The nanobody in this document lies across a largely stranded face of its target, with a few loops joining in. Greasy valines and leucines on this face sit among charged side chains, several of them acidic, so a binder has to fill the oily patches and also answer the charges.

The target is 4-hydroxybenzoyl-CoA thioesterase from Bacillales, an enzyme that splits 4-hydroxybenzoyl-CoA into 4-hydroxybenzoate and coenzyme A. Everything said here about structure and binding comes from computed models; nothing has been measured in a laboratory.

Target sequence: MVVEYSFRVKWGNTDAAGIVFYPNFYKWMDEATHEYFTAIAFPSSTLFVEQQVGTPLLEANCQFKSPLFFEDQVTVRSVVVELHQKVFKISHTFLRNEKLIAEGFEIRAWTSFKEKPKAYPIPDQVREKMMPKETLNR

Starting nanobody: QVQLQESGGGLVQPGGSLRLSCAASGFTFSIVLMRWYRQAPGEEREFVAFISAGGGTTNYADSVKGRFTISRDNGKNTLYLQMNSLKPEDTAVYFCVALNPRYLESWGQGTQVTVSS

Backbone model:
Amino acid sequence: MVVEYSFRVKWGNTDAAGIVFYPNFYKWMDEATHEYFTAIAFPSSTLFVEQQVGTPLLEANCQFKSPLFFEDQVTVRSVVVELHQKVFKISHTFLRNEKLIAEGFEIRAWTSFKEKPKAYPIPDQVREKMMPKETLNR
Amino acid sequence: QVQLQESGGGLVQPGGSLRLSCAASGFTFSIVLMRWYRQAPGEEREFVAFISAGGGTTNYADSVKGRFTISRDNGKNTLYLQMNSLKPEDTAVYFCVALNPRYLESWGQGTQVTVSS
Repeated sequence: MVVEYSFRVKWGNTDAAGIVFYPNFYKWMDEATHEYFTAIAFPSSTLFVEQQVGTPLLEANCQFKSPLFFEDQVTVRSVVVELHQKVFKISHTFLRNEKLIAEGFEIRAWTSFKEKPKAYPIPDQVREKMMPKETLNR
Repeated sequence: QVQLQESGGGLVQPGGSLRLSCAASGFTFSIVLMRWYRQAPGEEREFVAFISAGGGTTNYADSVKGRFTISRDNGKNTLYLQMNSLKPEDTAVYFCVALNPRYLESWGQGTQVTVSS
């Protein structure tokens, strides 16, 4: 399932040269992951409040291809590309007007916070939403 | 119109190699996520490999990891699959797949790969 997250670059996202500085890409990847979980019907806030579950970050990576400027309209496309027992990898692609701006990924663990944090298997209903079984071509 | 055309399939002996190509047209290839799938006779379609738009992220099915390499040339609008150390269980029709915006998938016609003694 591919999920899109769109935003417009704000003044506070830019440096003195008028260019978006790199930490914002990591902030936007994090936001895109939460939008992804909302789109698959498992909002991050609901997971935490009701189940004491979160998806802490194990690794993040971003490659920057082109600069962004104030008021640029950006779309981030997110898709789970690896799905393991307790861990998943989510890809993020940053676009402006059909131009690749950046691409990266996050690796996250399905984690219970009921006591000390501990990784658990990702529930089958969540796994199915992330990477549906492709038994037939529609 | 979106068009995906696979080529490079054929008959090869176990342990051999093939390189599949997928020529893309009708869309901006350089911003589109790409996958390879395969389907053996009487079986479900199986994920093989994934590559990000810029090529910075790749992922593989466990059954092919270390043997297959997905790549792309955005200047030529072409996706590749290098298949090394081929086994009889790799025998299948291989499909090139474009992940379009708004969750639409575009599929090629497929190319047959046969690994046999």

Numbers run straight along each chain, not by an antibody scheme. On the target, V79, V81, L95 and L100 supply much of the greasy surface, while E82, E98, E103 and E134 supply negative charge. On the binder, I31 in CDR1 rests against L95, E98 and K99. In CDR2, F50 covers V81, N59 hydrogen-bonds to E82, and the run from S52 to G56 gathers around E103. CDR3 adds P101, against R77, and places E105 near E134, acid facing acid. Each variant below is compared with the parent, the best design so far.

## Variant 1: G54N

The mutation G54N falls in CDR2. In the parent, G54 has no side chain to offer, but its backbone hydrogen-bonds to the target's E103.

The modeled complex suggests that G54N, versus the parent, loosens binding to the target. N54 has no reliably modeled placement, so its contacts cannot be read. A likely reason is size: asparagine brings bulk to a spot where glycine had none. The parent stays unchanged.

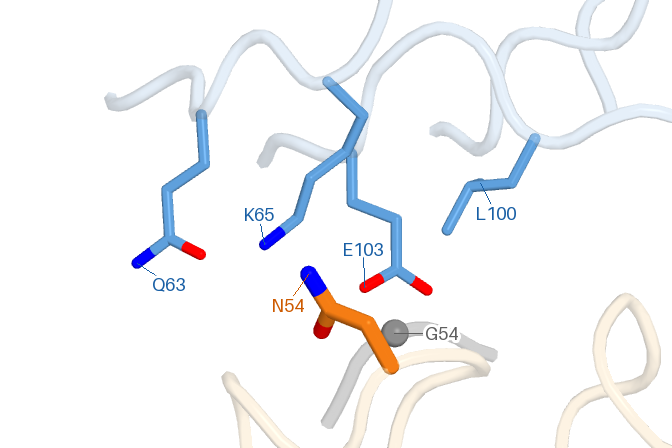
Close-up of G54N, with the old residue gray, the new one orange, and target residues Q63, K65, L100 and E103 blue. Only one of the repeated predictions is pictured each time, with dashes for its possible hydrogen bonds; a bond that most other predictions lack is treated as absent in the text.

## Variant 2: T58I + E105N

T58, at the end of CDR2, only grazes the target's K89. E105, in CDR3, holds its negative charge close to the target's E134.

Evaluated together, T58I + E105N give a binder predicted to bind more strongly than the parent. I58 still just brushes K89, and N105 makes no steady contact. Elsewhere, F50 reaches V79 and L99 reaches V2. Removing the repulsion between E105 and E134 is a plausible cause, but the pair was modeled together, so neither mutation can claim the gain. Both are carried forward.

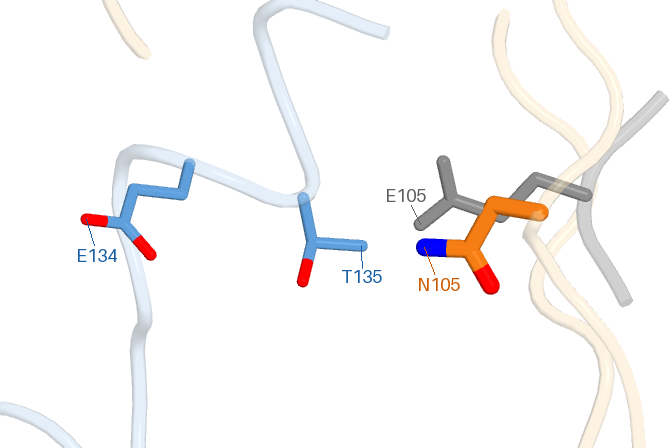
Close-up of E105N, with the old side chain gray, the new one orange, and target residues E134 and T135 blue.

## Variant 3: L99D

L99 sits in CDR3, where it rests against the target's V2 and V79. The mutation L99D swaps a greasy side chain for a charged one.

L99D binding outlook: likely positive against the parent. D99 keeps its contact with V2 but gives up V79. Away from the mutation, the binder's R45 forms a salt bridge with E134 and L104 meets T135, while F50 loses V79 and N59 loses V81. The new salt bridge may help, but the local contacts don't explain why an acid should beat leucine here. L99D joins the parent.

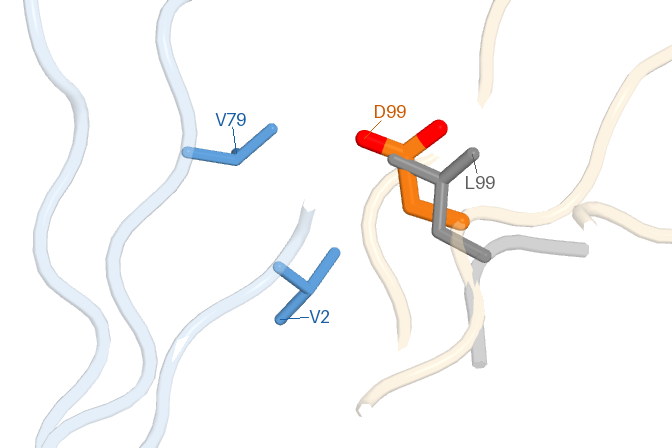
Close-up of L99D, with the old side chain gray, the new one orange, and target residues V2 and V79 blue.

## Variant 4: L104G + N105E

Both mutations are in CDR3. L104 lies against the target's K133, E134 and T135, and the backbone of N105 hydrogen-bonds with the backbone of K133 and T135. The variant strips the side chain from 104 and returns the original acid to 105.

Computationally, the binder carrying L104G + N105E binds comparably to the parent. Neither new residue holds a steady contact, and R45 loses its salt bridge with E134, though L33 now touches V79. The contacts given up here were perhaps worth little, or the changes offset one another; the model cannot say which. Neither mutation is kept.

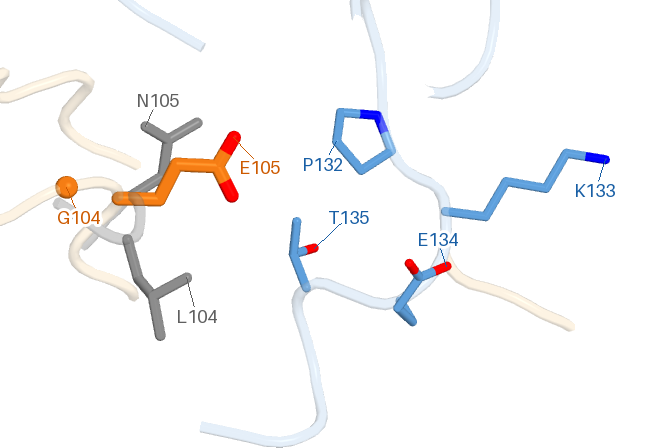
Close-up of L104G + N105E, with the old side chains gray, the new ones orange, and target residues P132, K133, E134 and T135 blue.

## Variant 5: L33D + P101Y

L33, in CDR1, lightly touches V79, V81, S91 and T93 on the target. P101, in CDR3, packs against V2, E4 and R77. One mutation introduces a charge and the other a large aromatic ring.

The thing to know about L33D + P101Y is that the pair is predicted to weaken the interaction with the target severely. Neither new residue has a trustworthy position in the model. A negative charge next to V79 and V81 is a plausible culprit, since those valines offer it nothing, but the tyrosine could share the blame. The parent stands.

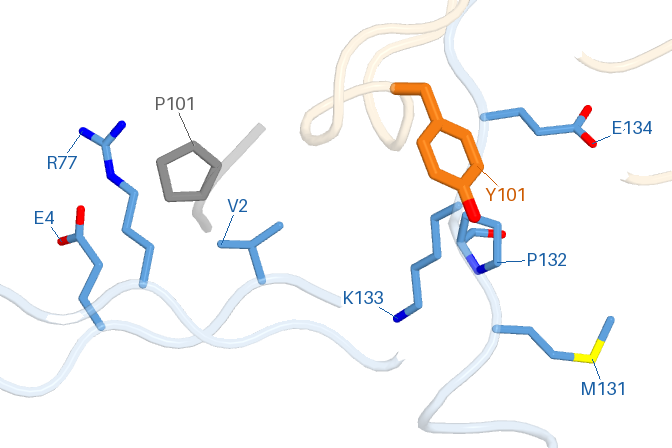
Close-up of P101Y, laid onto the earlier design's pose, with the old side chain gray, the new one orange, and target residues V2, E4, R77, M131, P132, K133 and E134 blue.

## Variant 6: G55V

G55 is the middle glycine of three in CDR2. Its backbone hydrogen-bonds to the target's E103, and G55V adds a branched, greasy side chain.

The modeled complex suggests that G55V, versus the parent, loosens binding to the target by a wide margin. The backbone bond to E103 survives, but R45 loses E134, T57 loses F105 and L104 loses T135. The valine's bulk probably fits poorly where glycine left room. G55V is dropped.

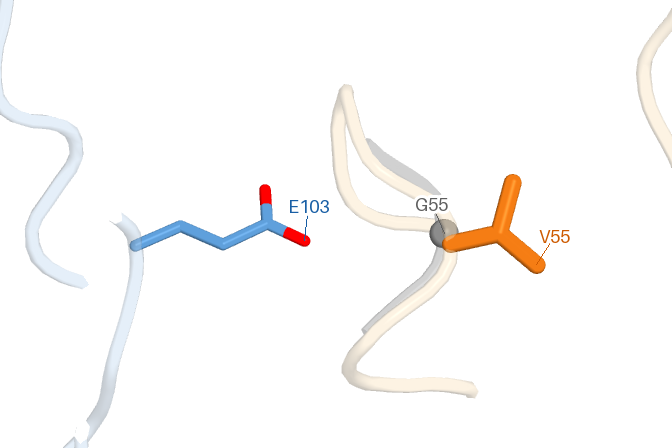
Close-up of G55V, with the old residue gray, the new one orange, and target residue E103 blue.

## Variant 7: A53N

A53, also in CDR2, lays its small side chain on the target's L100, while its backbone hydrogen-bonds to E103. The mutation A53N makes the side chain larger and polar.

Evaluated on its own, A53N gives a binder predicted to bind far more weakly than the parent. N53 cannot be placed with confidence. Asparagine is probably too large for the space alanine occupies, and its polar group suits L100 less well. The parent keeps A53.

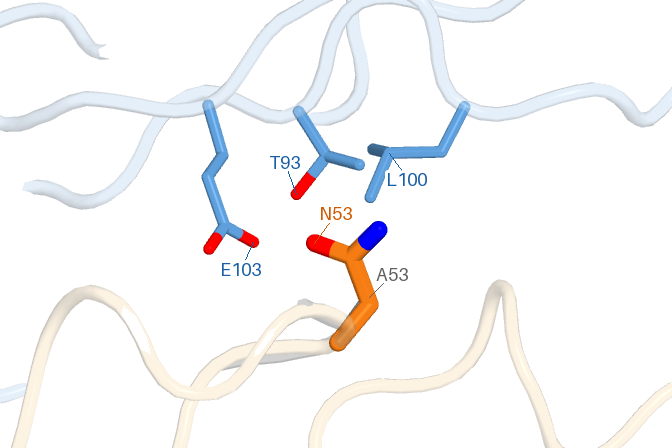
Close-up of A53N, laid onto the earlier design's pose, with the old side chain gray, the new one orange, and target residues T93, L100 and E103 blue.

## Variant 8: D99P

This variant returns to position 99 in CDR3, where the parent's D99 touches the target's V2. D99P replaces the flexible acid with a rigid, uncharged ring.

D99P binding outlook: likely negative, and strongly so. The model gives P99 no dependable position. Proline's stiffness may keep the loop from its preferred shape, an inference the contacts can't confirm. D99 remains.

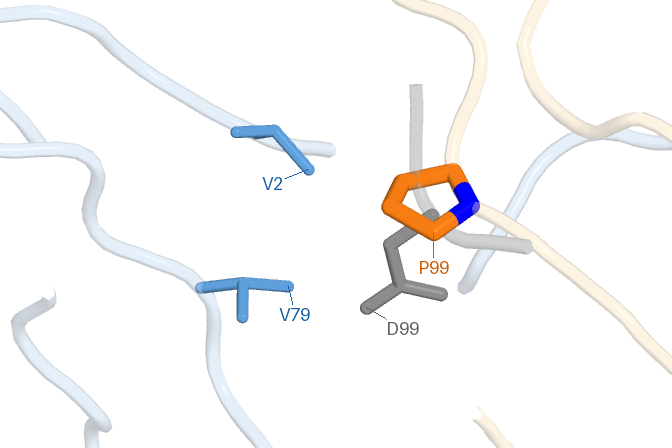
Close-up of D99P, laid onto the earlier design's pose, with the old side chain gray, the new one orange, and target residues V2 and V79 blue.

## Variant 9: G56A

G56 is the last of the three CDR2 glycines, and its backbone hydrogen-bonds to the target's E103. G56A adds a single methyl group.

Computationally, the binder carrying G56A binds comparably to the parent. A56 keeps the backbone bond and now touches Q63 and E103, while R45 loses E134 and L104 loses T135. A methyl is small enough to fit but has no polar group to offer E103. The mutation is not carried forward.

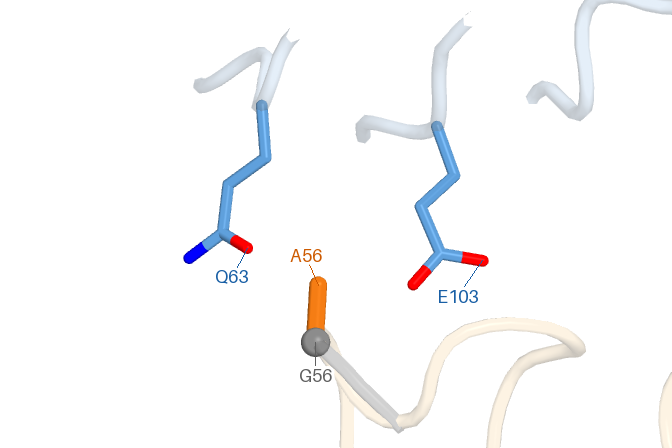
Close-up of G56A, with the old residue gray, the new one orange, and target residues Q63 and E103 blue.

## Variant 10: F50Y

F50, in CDR2, covers the target's V81 with its ring. F50Y keeps the ring and adds a hydroxyl.

The thing to know about F50Y is that it is predicted to strengthen the interaction with the target. Y50 still covers V81 and now also packs against and hydrogen-bonds to E82. L33 gains V81, although R45 loses E134, N59 loses its bond to K89 and L104 loses T135. The likely reason is that tyrosine serves the greasy valine and the charged glutamate at once. F50Y joins the parent.

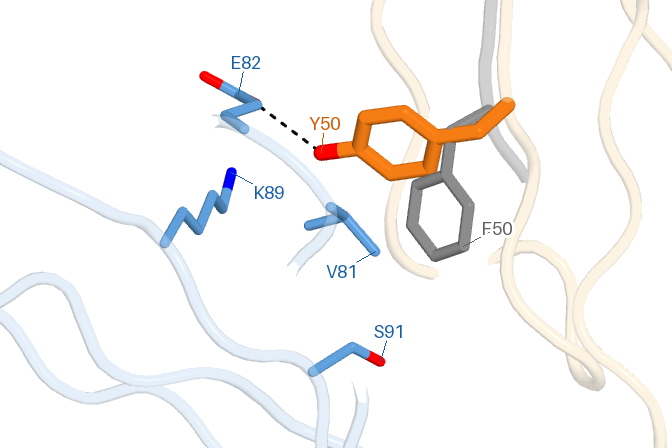
Close-up of F50Y, with the old side chain gray, the new one orange, and target residues V81, E82, K89 and S91 blue.

## Variant 11: G56S + L104G

G56 again offers the target's E103 only its backbone. L104, in CDR3, has no steady target contact in the current parent. The variant puts a small hydroxyl side chain at 56 and removes the side chain at 104.

The modeled complex suggests that G56S + L104G, versus the parent, tightens binding to the target. S56 keeps the backbone bond, adds a second hydrogen bond to E103, and touches Q63; G104 still makes no steady contact. The added bond is a plausible source of the gain, though the two mutations were not separated. Both are carried forward.

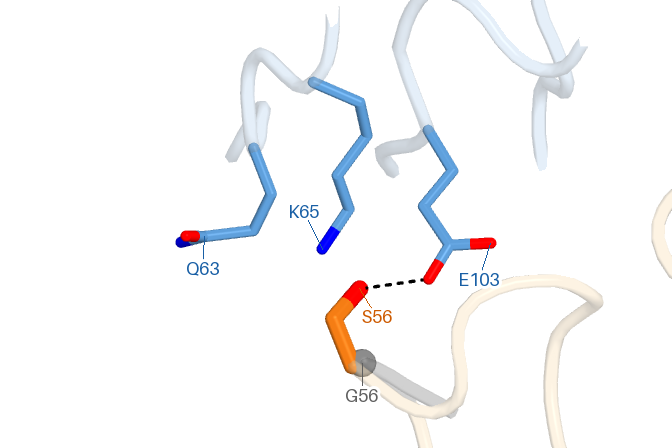
Close-up of G56S, with the old residue gray, the new one orange, and target residues Q63, K65 and E103 blue.

## Variant 12: G54E + G55K

These neighboring CDR2 glycines each hydrogen-bond to the target's E103 through their backbones. The variant gives them long side chains of opposite charge.

Evaluated as a pair, G54E + G55K give a binder predicted to bind far more weakly than the parent. E54 keeps its backbone bond and reaches K65 and L100, but K55 merely skims E103, and I31 loses K99 and L100. Bulk at these glycines probably costs more than the new charges return. Neither mutation is kept.

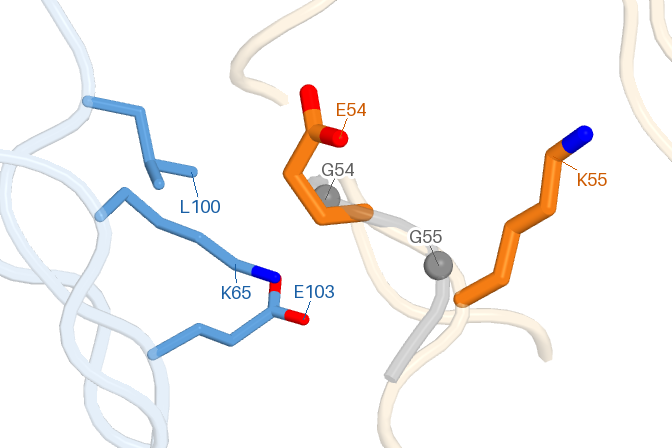
Close-up of G54E + G55K, with the old residues gray, the new ones orange, and target residues K65, L100 and E103 blue.

## Variant 13: T28D + S52E

T28, in CDR1, hydrogen-bonds to the target's E98, and S52, in CDR2, hydrogen-bonds to E103. Both mutations place an acid near an acid.

T28D + S52E binding outlook: likely negative. D28 now sits close to E98 with the same charge. E52 hydrogen-bonds to S91 but crowds E103, also like against like. S56 gains K65 and T57 gains F105, while I31 loses K99 and L100. Repulsion is the likely reason, without showing which acid matters more. The parent is unchanged.

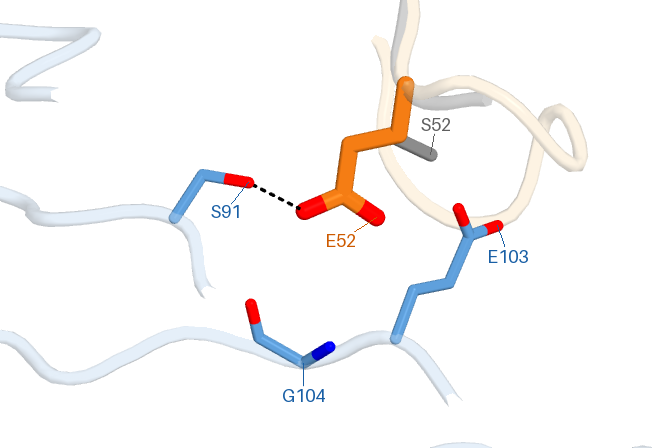
Close-up of S52E, with the old side chain gray, the new one orange, and target residues S91, E103 and G104 blue.

## Variant 14: Y50M + P101A

Y50 packs against the target's V81 and E82 and hydrogen-bonds to E82. P101 rests on V2, E4 and R77. The variant exchanges the first for a flexible greasy chain and trims the second.

Computationally, the binder carrying Y50M + P101A binds unfavorably compared with the parent. M50 keeps only V81, and A101 loses R77. N59 trades its hydrogen bond to E82 for one to K89, and L33 loses V81. Methionine cannot replace tyrosine's hydroxyl, and alanine covers less surface; either loss could contribute. Both mutations are dropped.

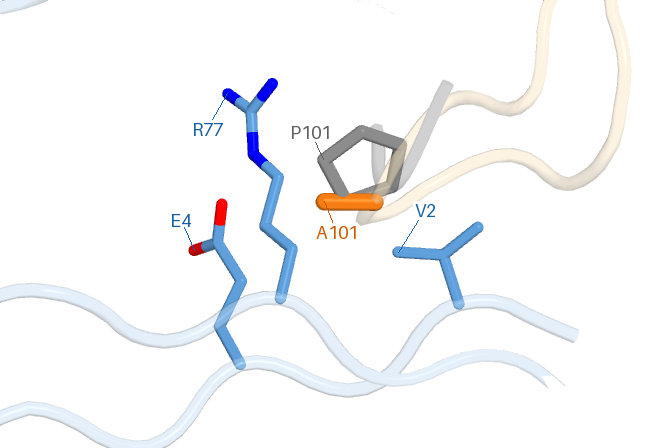
Close-up of P101A, with the old side chain gray, the new one orange, and target residues V2, E4 and R77 blue.

## Variant 15: T28D

Here T28D appears alone, on the same parent as in the earlier pairing with S52E. T28 hydrogen-bonds to the target's E98.

The thing to know about T28D is that it is predicted to leave the interaction with the target about as it was. D28 lies near E98 with like charge, and I31 loses L100, yet the cost appears small. This suggests that S52E accounts for most of the earlier pair's loss. T28 stays in the parent.

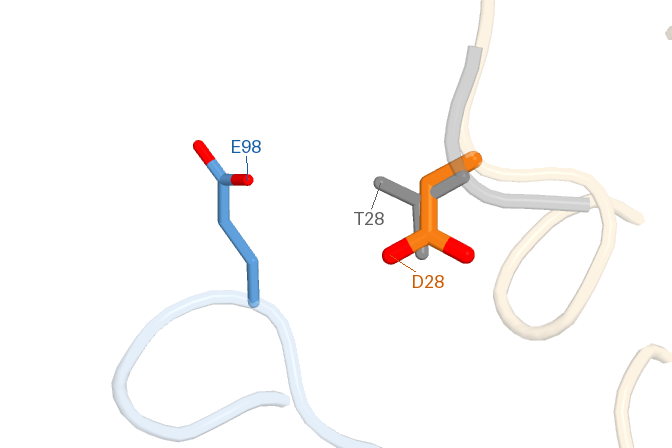
Close-up of T28D, with the old side chain gray, the new one orange, and target residue E98 blue.

## Variant 16: A53F

A53 touches the target's L100 and hydrogen-bonds to E103 through its backbone. A53F puts a large aromatic ring in its place.

The modeled complex suggests that A53F, versus the parent, loosens binding to the target drastically. F53 has no dependable placement. Being greasy like L100 does not rescue it, so size is the likelier problem, which also fits the result for A53N. The parent keeps alanine.

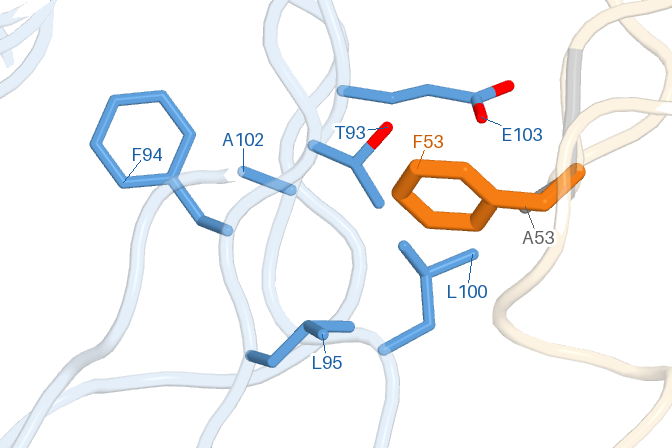
Close-up of A53F, laid onto the earlier design's pose, with the old side chain gray, the new one orange, and target residues T93, F94, L95, L100, A102 and E103 blue.

## The best design

The overall best is the parent left standing, the starting nanobody with F50Y, G56S, T58I, L99D, L104G and E105N. It is predicted to bind far better than the start.

Final sequence: QVQLQESGGGLVQPGGSLRLSCAASGFTFSIVLMRWYRQAPGEEREFVAYISAGGSTINYADSVKGRFTISRDNGKNTLYLQMNSLKPEDTAVYFCVADNPRYGNSWGQGTQVTVSS

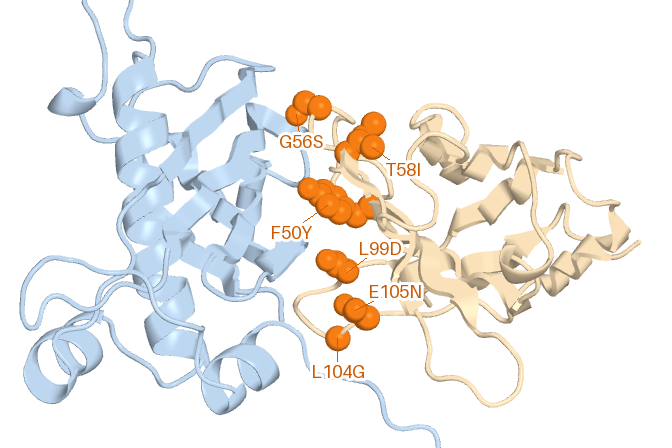
The whole final complex, with the target pale blue, the binder pale orange, and the side chains that differ from the start shown as orange spheres.

## What this target wants from a binder

The predictions favor a CDR2 that stays slim around E103. Positions 54 and 55 do best as glycine, and 53 as alanine; every larger side chain modeled there scores worse, alone or paired. Position 56 has more room: alanine is neutral, and serine, which can hydrogen-bond to E103, looks better, though it was modeled only alongside L104G. At 52, a small polar serine suits E103, and a second acid is best avoided.

Position 50 wants an aromatic ring with a hydroxyl, to cover V81 and reach E82. In CDR1, I31 lies along L95, E98, K99 and L100 but was never varied. Threonine and aspartate look equivalent at 28. L33 sits near valines, so a charge there is a poor bet, though L33D was modeled only with P101Y.

In CDR3, proline at 101 appears worth keeping against V2, E4 and R77, but both replacements came with other mutations. Position 99 favors aspartate over leucine and strongly disfavors proline, for reasons the contacts leave unclear. The evidence at 58, 104 and 105 is weaker still. Easing the charge clash with E134 is sensible, yet restoring the acid at 105 together with L104G cost nothing clear.